Interviewer: The target is a bacterial lysozyme, with this sequence: MRKLLFILMVLPFTLNVRAEDPPSMLEKAVSNIKRWEGWHRGKMPYIGFGHRLLPHEKLTENLSEAQADSLLRCDLERCLKVFRKYGKDSLLLSLLGFNVGCYRLIGNGKIPKSRLIQKLESGDRDIYREYISFRCYQGKVIPSIERRRKEEFELFYIP

The starting nanobody, numbered sequentially along its chain, is: QVQLQESGGGLVQAGGSLRLSCAASGSTIDIQATGWYRQAPGKEREFVATIEEDGSTYYADSVKGRFTISRDNAKNTVYLQMNSLKPEDTAVYYCAVVKRGAARSIPPKTYWGQGTQVTVSS

Co-folded model of the target and the binder:
């Protein structure tokens, strides 16, 4: 069932199917994260679809797919709360924050606010270049990260 | 890479207090969590406390109410205030940071300090 809905989501211009609504933007985001993260094995403390295991949590890498889905949704909801004030951009920002860390975007007492967030707070939503700039590791562009950023923007940016 | 420097260990009488410090230098922008672990002779390394990127804190049951973890972002330093110390708290205490991964080929990684000895005498 959910796989069928995601197939319909991937092909929006072929959706002449009368009886079914497409997956919500939240469901599309969950699917997108799962596709890019894959299943984490041998990457402790990361488990499932990229959840970082907290010390008090009693889960292991042998957690069920349903448990991993629940953890992903909780982690994404945490990001959505951080970005709530950015309105229709909140989901796009949460997809980025899930991967690079929310404080990399909004800053804290050590990390300066990102140019992306500065731009949004000035009322300028022409943010493609700023969004795509989160594509490097140790000064090098990583092609898979760049593809992820471009796909996220294409699918989740709301004009 | 990130470099970690622990300090503040030593010998203390039961019931006493110590404050451990962990100063981080180098590449710190992607630190997701900083924590304290300890290892007594002949035992496995065990979790003590962690402070998360968002400021949330978590403690092992054996130290709740006695130990407090805190952070000074301006100094890139995390502290462990240890009160009401017991002989069973005797161990080498290690600072650890978790750095976020970036891609499937760039997994997350934990960095460890060299440790500082805490000895609690009866």
């Amino acid at each position: 069932m959910r796989k069928l809905l995601f197939i319909l989501m991937v092909l929006p211009f072929t959706l002449n199917v009368r009886a079914e609504d497409p997956p919500s933007m939240l469901e599309k985001a969950v699917s997108n994260i799962k596709r890019w993260e894959g299943w984490h094995r041998g990457k402790m403390p990361y488990i499932g679809f990229g959840h970082r295991l907290l010390p008090h949590e009693k889960l292991t890498e042998n957690l069920s797919e349903a448990q991993a889905d629940s953890l992903l949704r909780c982690d994404l909801e945490r990001c959505l709360k951080v970005f709530r004030k950015y309105g229709k951009d909140s989901l796009l920002l949460s997809l980025l924050g899930f991967n690079v860390g929310c404080y990399r975007l909004i800053g804290n007492g050590k990390i300066p606010k990102s140019r992306l967030i500065q731009k949004l707070e000035s009322g300028d939503r022409d943010i493609y270049r700023e969004y795509i700039s989160f594509r490097c590791y140790q000064g090098k562009v990583i092609p898979s990260i760049e593809r992820r950023r471009k796909e996220e923007f294409e699918l989740f940016y709301i004009p | 890479q990130v470099q970690l420097q622990e300090s503040g260990g030593g010998l203390v009488q039961a019931g006493g207090s110590l404050r451990l410090s962990c100063a981080a230098s180098g590449s710190t922008i992607d630190i997701q969590a900083t924590g304290w672990y300890r290892q007594a002779p002949g035992k496995e390394r065990e979790f003590v406390a962690t402070i998360e990127e968002d400021g949330s804190t978590y403690y092992a049951d054996s130290v709740k109410g006695r130990f407090t973890i805190s952070r000074d972002n301006a100094k890139n330093t995390v502290y462990l205030q240890m009160n009401s110390l017991k002989p069973e708290d005797t161990a080498v205490y290690y600072c650890a940071v978790v750095k976020r991964g970036a891609a499937r080929s760039i997994p997350p990684k934990t960095y460890w300090g060299q440790g500082t000895q805490v000895t609690v005498s009866s």

Designer: Every structure and outcome here is a computed prediction, not a measurement.

Interviewer: Is p.Pro108Met good or bad for binding?

Designer: Very bad, by prediction. Pro108, in the binder's CDR3 loop, rests against target Tyr46, and with methionine there is no reliable bound arrangement. Proline restricts the backbone, so it may hold the loop in a shape that a flexible methionine cannot maintain. The starting design stays.

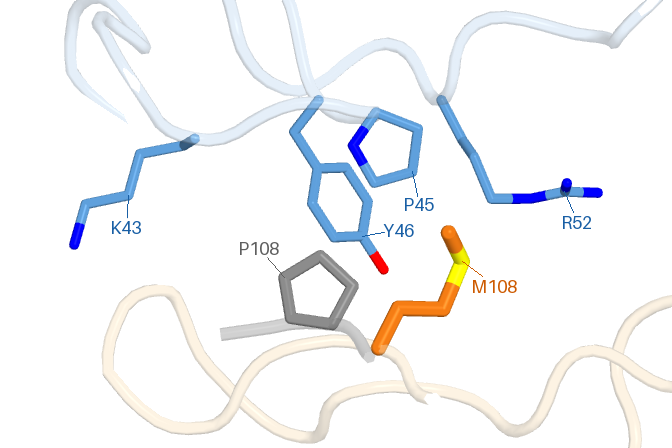
The p.Pro108Met site, with the old side chain gray, the new one orange, and target Lys43, Pro45, Tyr46 and Arg52 blue. Only one of the repeated predictions is pictured each time, with dashes for its possible hydrogen bonds; the text goes by what most predictions agree on, which may be fewer bonds.

Interviewer: Might p.Thr28Asn with p.Arg100Gln make this a weaker binder?

Designer: Yes, a far weaker one in the prediction, so neither is kept. In the binder, CDR1's Thr28 only grazes target Lys110, while CDR3's Arg100 lies against target Val100 and hydrogen-bonds to its backbone. The variant cannot be placed with confidence. Glutamine may lack the reach for that bond, though the two mutations are not separated.

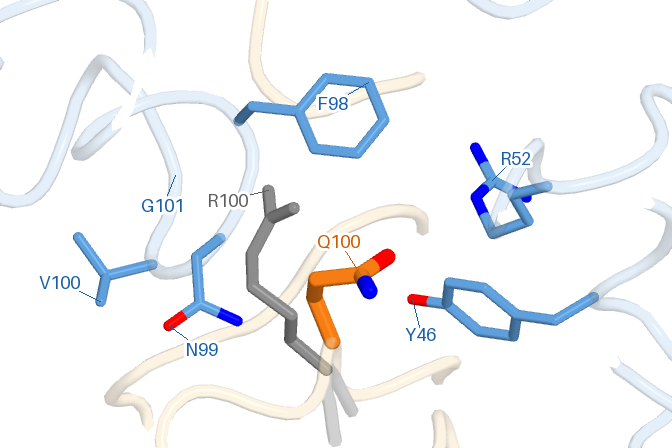
The p.Arg100Gln variant laid onto the earlier design's pose, near target Phe98, Asn99 and Val100.

Interviewer: How would you sort p.Gly101Ala with p.Ala102Tyr: stronger binder, weaker binder or no change?

Designer: Stronger binder, as modelled. In CDR3, Gly101 hardly reaches target Tyr46, whereas Ala101 sits against it and adds a backbone hydrogen bond. Binder Tyr102 retains alanine's contact with target Tyr137, also meets target Val100, and bonds through its backbone to target Asn99. Fuller packing plausibly outweighs losses elsewhere, including binder Arg104's bond to the target Arg35 backbone. This becomes the best design so far.

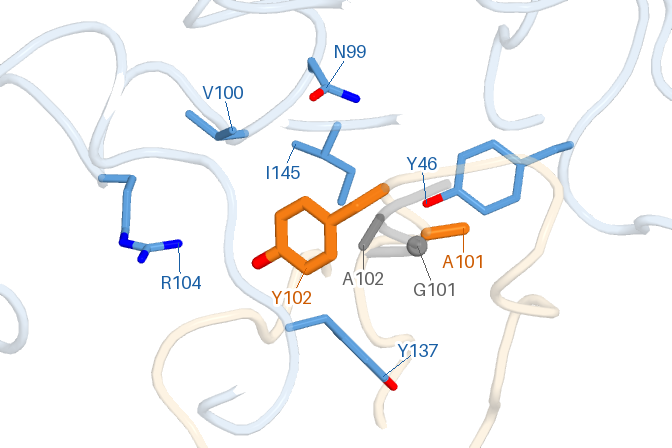
The p.Gly101Ala and p.Ala102Tyr sites with target Tyr46, Asn99, Val100 and Tyr137.

Interviewer: Should p.Glu52Tyr and p.Arg100Leu go into affinity maturation?

Designer: No, together they are predicted to undermine binding severely. Glu52, in the binder's CDR2, forms a salt bridge with target Arg52 and touches target Leu54. Tyrosine lacks the charge for that bridge, and leucine's side chain cannot replace binder Arg100's hydrogen bond. Either loss could explain why no convincing complex emerges.

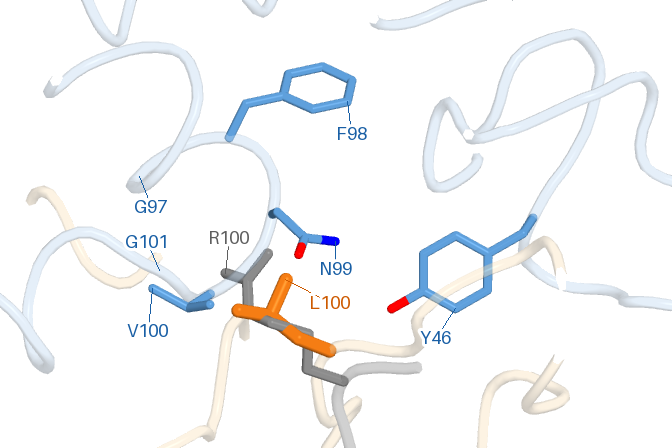
The p.Arg100Leu site with target Tyr46, Phe98, Asn99 and Val100.

Interviewer: What do p.Ala101Ser and p.Tyr102Ser do to binding?

Designer: They weaken predicted binding and are dropped. Binder Ser101 barely reaches target Tyr46, giving up alanine's packing and backbone bond. Binder Ser102 keeps the bond to target Asn99 and adds one to that residue's backbone, but loses tyrosine's contact with target Val100 and Tyr137. Extra hydrogen bonding seems a poor substitute for covering this nonpolar surface.

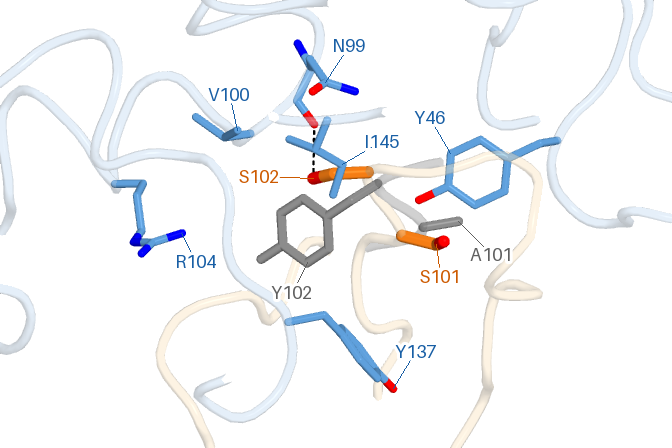
The p.Ala101Ser and p.Tyr102Ser sites with target Tyr46, Asn99, Val100 and Tyr137.

Interviewer: Good or bad for binding: p.Gln32Tyr with p.Arg100Tyr?

Designer: Bad, by a large computed margin, so both are discarded. Gln32, in the binder's CDR1, hydrogen-bonds to target Tyr46 and Arg52, while binder Arg100 reaches the target backbone. With both replaced, the nanobody has no dependable placement. Rigid rings may fit poorly where slender polar side chains reach their partners, but either mutation could be responsible.

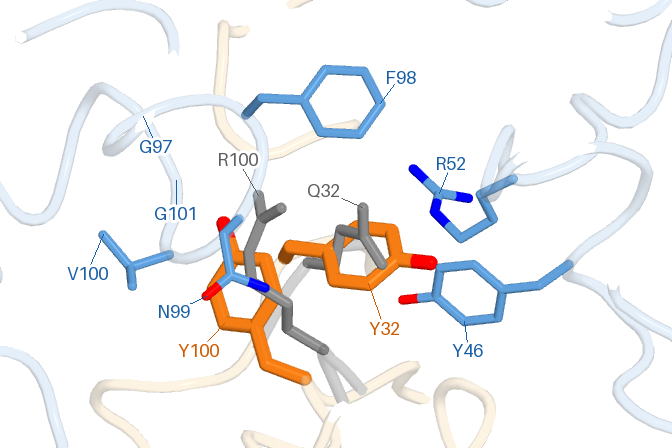
The p.Gln32Tyr and p.Arg100Tyr variant laid onto the earlier design's pose, near target Tyr46, Arg52 and Val100.

Interviewer: I wonder whether p.Ala101Gly with p.Tyr102Val makes a weaker binder.

Designer: Not weaker, just about equivalent in the prediction. Binder Gly101 loses alanine's hold on target Tyr46. Binder Val102 keeps the backbone bond to target Asn99 and leans on target Ile145 instead of Val100 and Tyr137. This design differs from the start only at position 102, which suggests that a larger hydrophobic group there can help without Ala101. With no gain, the best design so far retains Ala101 and Tyr102.

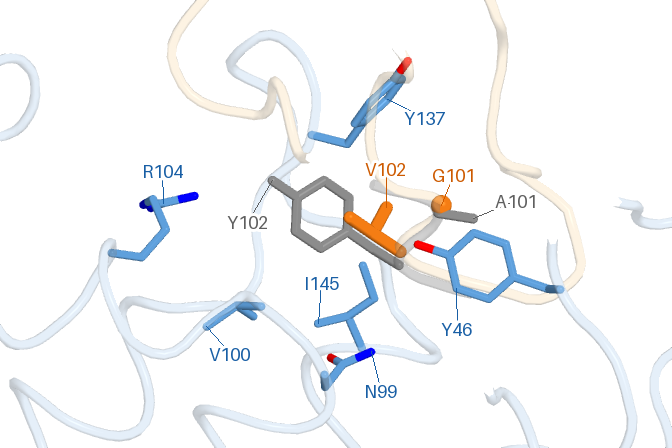
The p.Ala101Gly and p.Tyr102Val sites with target Tyr46, Asn99, Tyr137 and Ile145.

Interviewer: Which bin takes p.Asp54Met with p.Lys99Val: stronger, weaker or unchanged?

Designer: Stronger, by prediction, and both carry forward. In CDR2, Asp54 contacts target Tyr103, whereas Met54 spreads across target Cys102, Tyr103 and Ile106. A flexible nonpolar chain should suit that patch better than a carboxylate, which is costly to bury. In CDR3, Lys99 skims target Tyr46, and Val99 only skims it and target Tyr137. The backbones of binder Ile31 and Glu53 also gain bonds to target Tyr103 and Asn108, respectively. Methionine makes the more visible change, but the credit belongs to the pair.

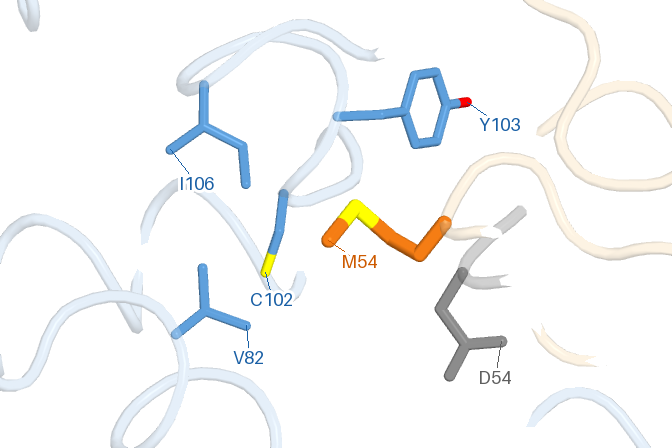
The p.Asp54Met site with target Val82, Cys102, Tyr103 and Ile106.

Interviewer: Do p.Val99Trp and p.Ile106Gln belong in affinity maturation?

Designer: No, they are expected to reduce binding. Binder Trp99 turns valine's glancing contact with target Tyr137 into packing and a hydrogen bond, and CDR3's Gln106 touches that tyrosine as isoleucine does. The binder even gains bonds from CDR1, so the contacts do not explain the decline.

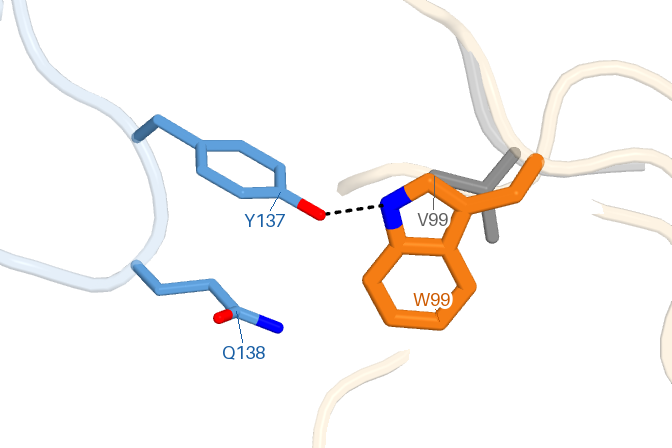
The p.Val99Trp site with target Tyr137 and Gln138.

Interviewer: What does p.Ala33Lys do to binding?

Designer: It sharply weakens modelled binding, so alanine stays. Ala33, in the binder's CDR1, just brushes target Arg52, and the lysine variant finds no credible docking position. A long, positively charged side chain beside that arginine probably brings repulsion, crowding or both. Even a residue that makes little contact can be hard to replace.

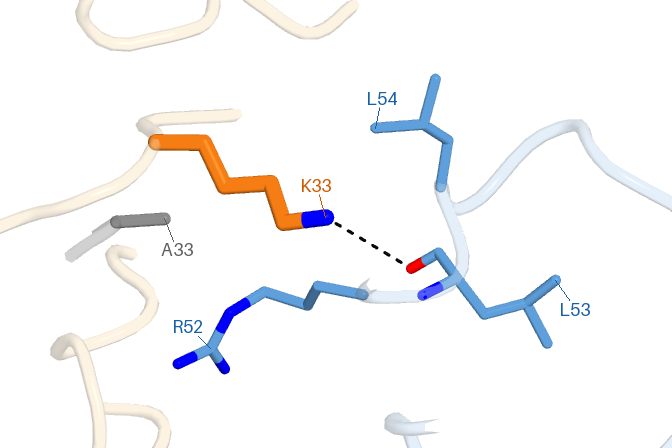
The p.Ala33Lys site with target Arg52, Leu53 and Leu54.

Interviewer: Is p.Gln32Asp good or bad for binding?

Designer: Good, according to the prediction. Binder Gln32 hydrogen-bonds to target Tyr46 and Arg52. Aspartate keeps the Tyr46 bond, forms a salt bridge with that arginine and adds a bond to target Tyr103. Nearby, binder Ala33 and Glu52 settle against the same arginine, although binder Ala101 loses its hold on target Tyr46. This mutation stands alone, so the gain is its own, most likely through matching the target's positive charge. It joins the best design so far.

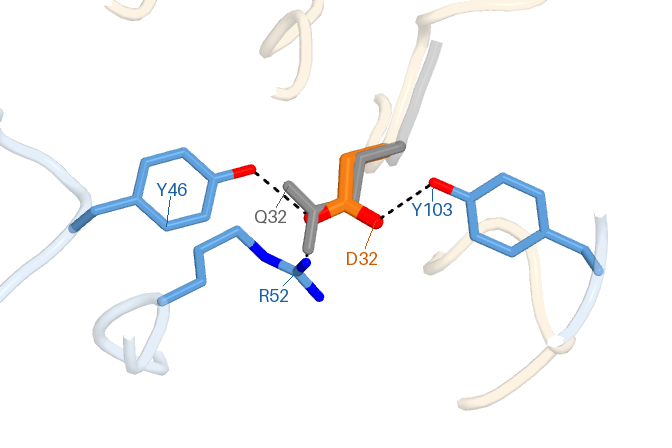
The p.Gln32Asp site with target Tyr46, Arg52 and Tyr103.

Interviewer: Could you tell me whether p.Ala103Leu with p.Ile106Phe weakens the binder?

Designer: Yes, predicted binding is weaker, and the pair is left out. In CDR3, Leu103 keeps alanine's contact with target Ile145 and adds target Ser144, while Phe106 meets target Tyr137 and Ile142 just as isoleucine does. Binder Ala33 loses its packing against target Arg52. The added bulk may shift the fit, but the contacts give no clear cause.

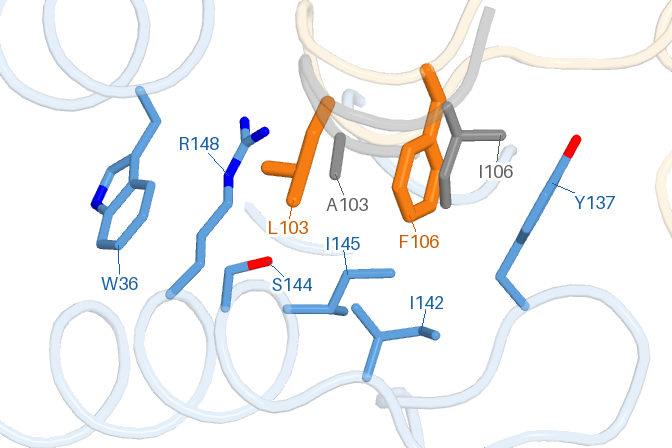
The p.Ala103Leu and p.Ile106Phe sites with target Tyr137, Ile142, Ser144 and Ile145.

Interviewer: Stronger, weaker or no change: where does p.Asp32Leu with p.Tyr102Ala fall?

Designer: Much weaker, as computed, and neither is adopted. No trustworthy bound structure appears. Leucine cannot supply binder Asp32's salt bridge or side-chain hydrogen bonds. Alanine removes the ring of binder Tyr102, which by now lies against target Val100, Tyr137 and Ile145 and bonds to target Arg104. Stripping contacts from both loops at once may be more than the interface tolerates.

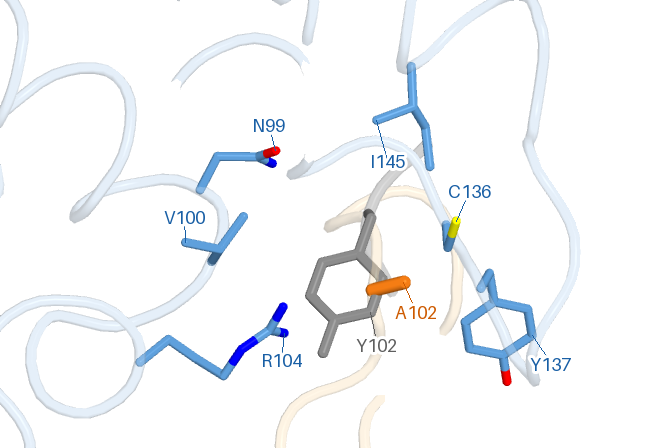
The p.Tyr102Ala site with target Val100, Arg104, Tyr137 and Ile145.

Interviewer: Should p.Val98Ala with p.Tyr102Ala go into affinity maturation?

Designer: No, the pair lowers predicted affinity. In CDR3, Val98 presses on target Pro45 and Tyr46, which Ala98 scarcely reaches. Binder Ala102 retains the backbone bond to target Asn99 and contact with target Ile145, but loses tyrosine's other partners. Reduced packing is a likely cause, despite new bonds to target Gln138. The decline is milder than when p.Tyr102Ala accompanies p.Asp32Leu, hinting that losing Asp32 matters greatly in that design.

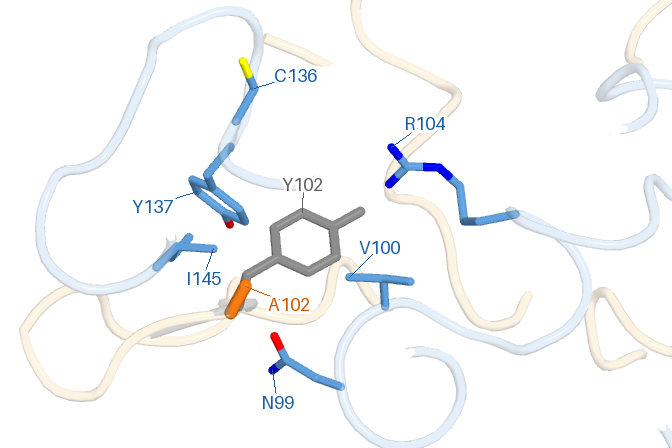
The p.Tyr102Ala site with target Asn99, Val100, Tyr137 and Ile145.

Interviewer: How do p.Asp30Thr and p.Glu52Ile affect binding?

Designer: They greatly weaken it in the prediction, so both are set aside. Binder Asp30 rests on target Tyr137, and binder Glu52 now forms salt bridges with target Arg52 and Arg78. The variant's position on the target is uncertain. Both designs that remove Glu52's charge fare very poorly, which suggests an acid is needed there, though each carries another mutation.

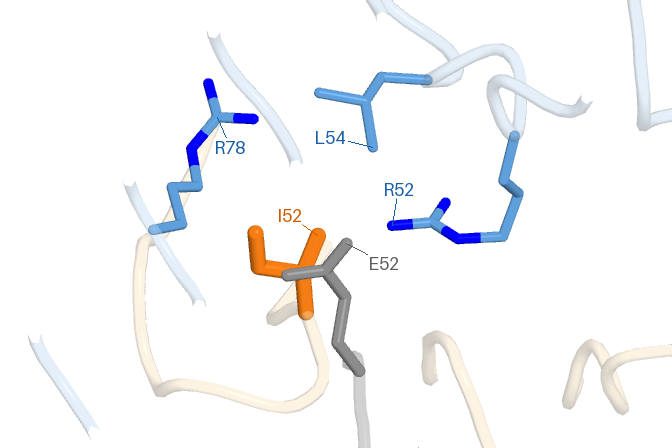
The p.Glu52Ile site with target Arg52, Leu54 and Arg78.

Interviewer: Good or bad for binding: p.Glu53Leu with p.Arg100Thr?

Designer: Very bad, as modelled, and neither is retained. Binder Glu53 touches target Tyr103, bonds to target Asn108 and forms a salt bridge with target Lys110. Binder Arg100 bonds to the backbone of target Phe98 and Asn99, despite sitting near the like-charged target Arg52. Leucine has no charge and threonine little reach, which may be why no well-defined complex results.

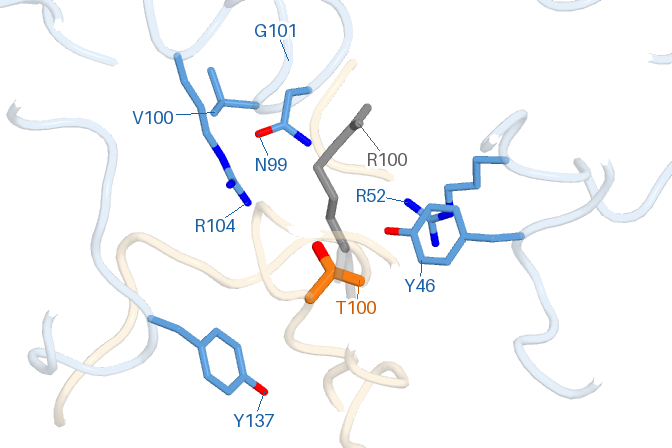
The p.Arg100Thr site with target Arg52, Asn99 and Val100.

Interviewer: Which design is best overall?

Designer: The one carrying p.Gln32Asp, p.Asp54Met, p.Lys99Val, p.Gly101Ala and p.Ala102Tyr. It is predicted to bind far better than the start, with a confidently modelled interface. Its sequence is: QVQLQESGGGLVQAGGSLRLSCAASGSTIDIDATGWYRQAPGKEREFVATIEEMGSTYYADSVKGRFTISRDNAKNTVYLQMNSLKPEDTAVYYCAVVVRAYARSIPPKTYWGQGTQVTVSS

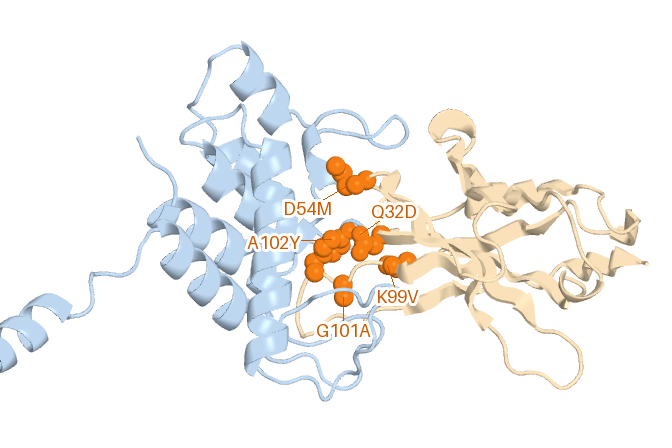
The whole final complex, with the target pale blue, the binder pale orange and side chains that differ from the start as orange spheres.

Interviewer: What does this target want from a binder?

Designer: The predictions favor acids facing its basic residues: binder Asp32 and Glu52 around target Arg52, and binder Glu53 beside target Lys110. Of these, only Asp32 has support from a lone mutation. They also favor nonpolar packing, with binder Met54 on the patch around target Tyr103, binder Val98 against target Pro45 and Tyr46, and tyrosine or valine at binder position 102. Binder Pro108 appears worth preserving, as does Arg100 with its long reach to the target backbone, although every replacement of that arginine comes paired with another mutation.

They disfavor lysine at binder position 33, serines at 101 and 102 together, and the pairs that put bulkier side chains at 99 or 103 while replacing binder Ile106. Additional contacts alone do not ensure better predicted binding, and the target seems to reward side chains whose charge and size match the surface they face.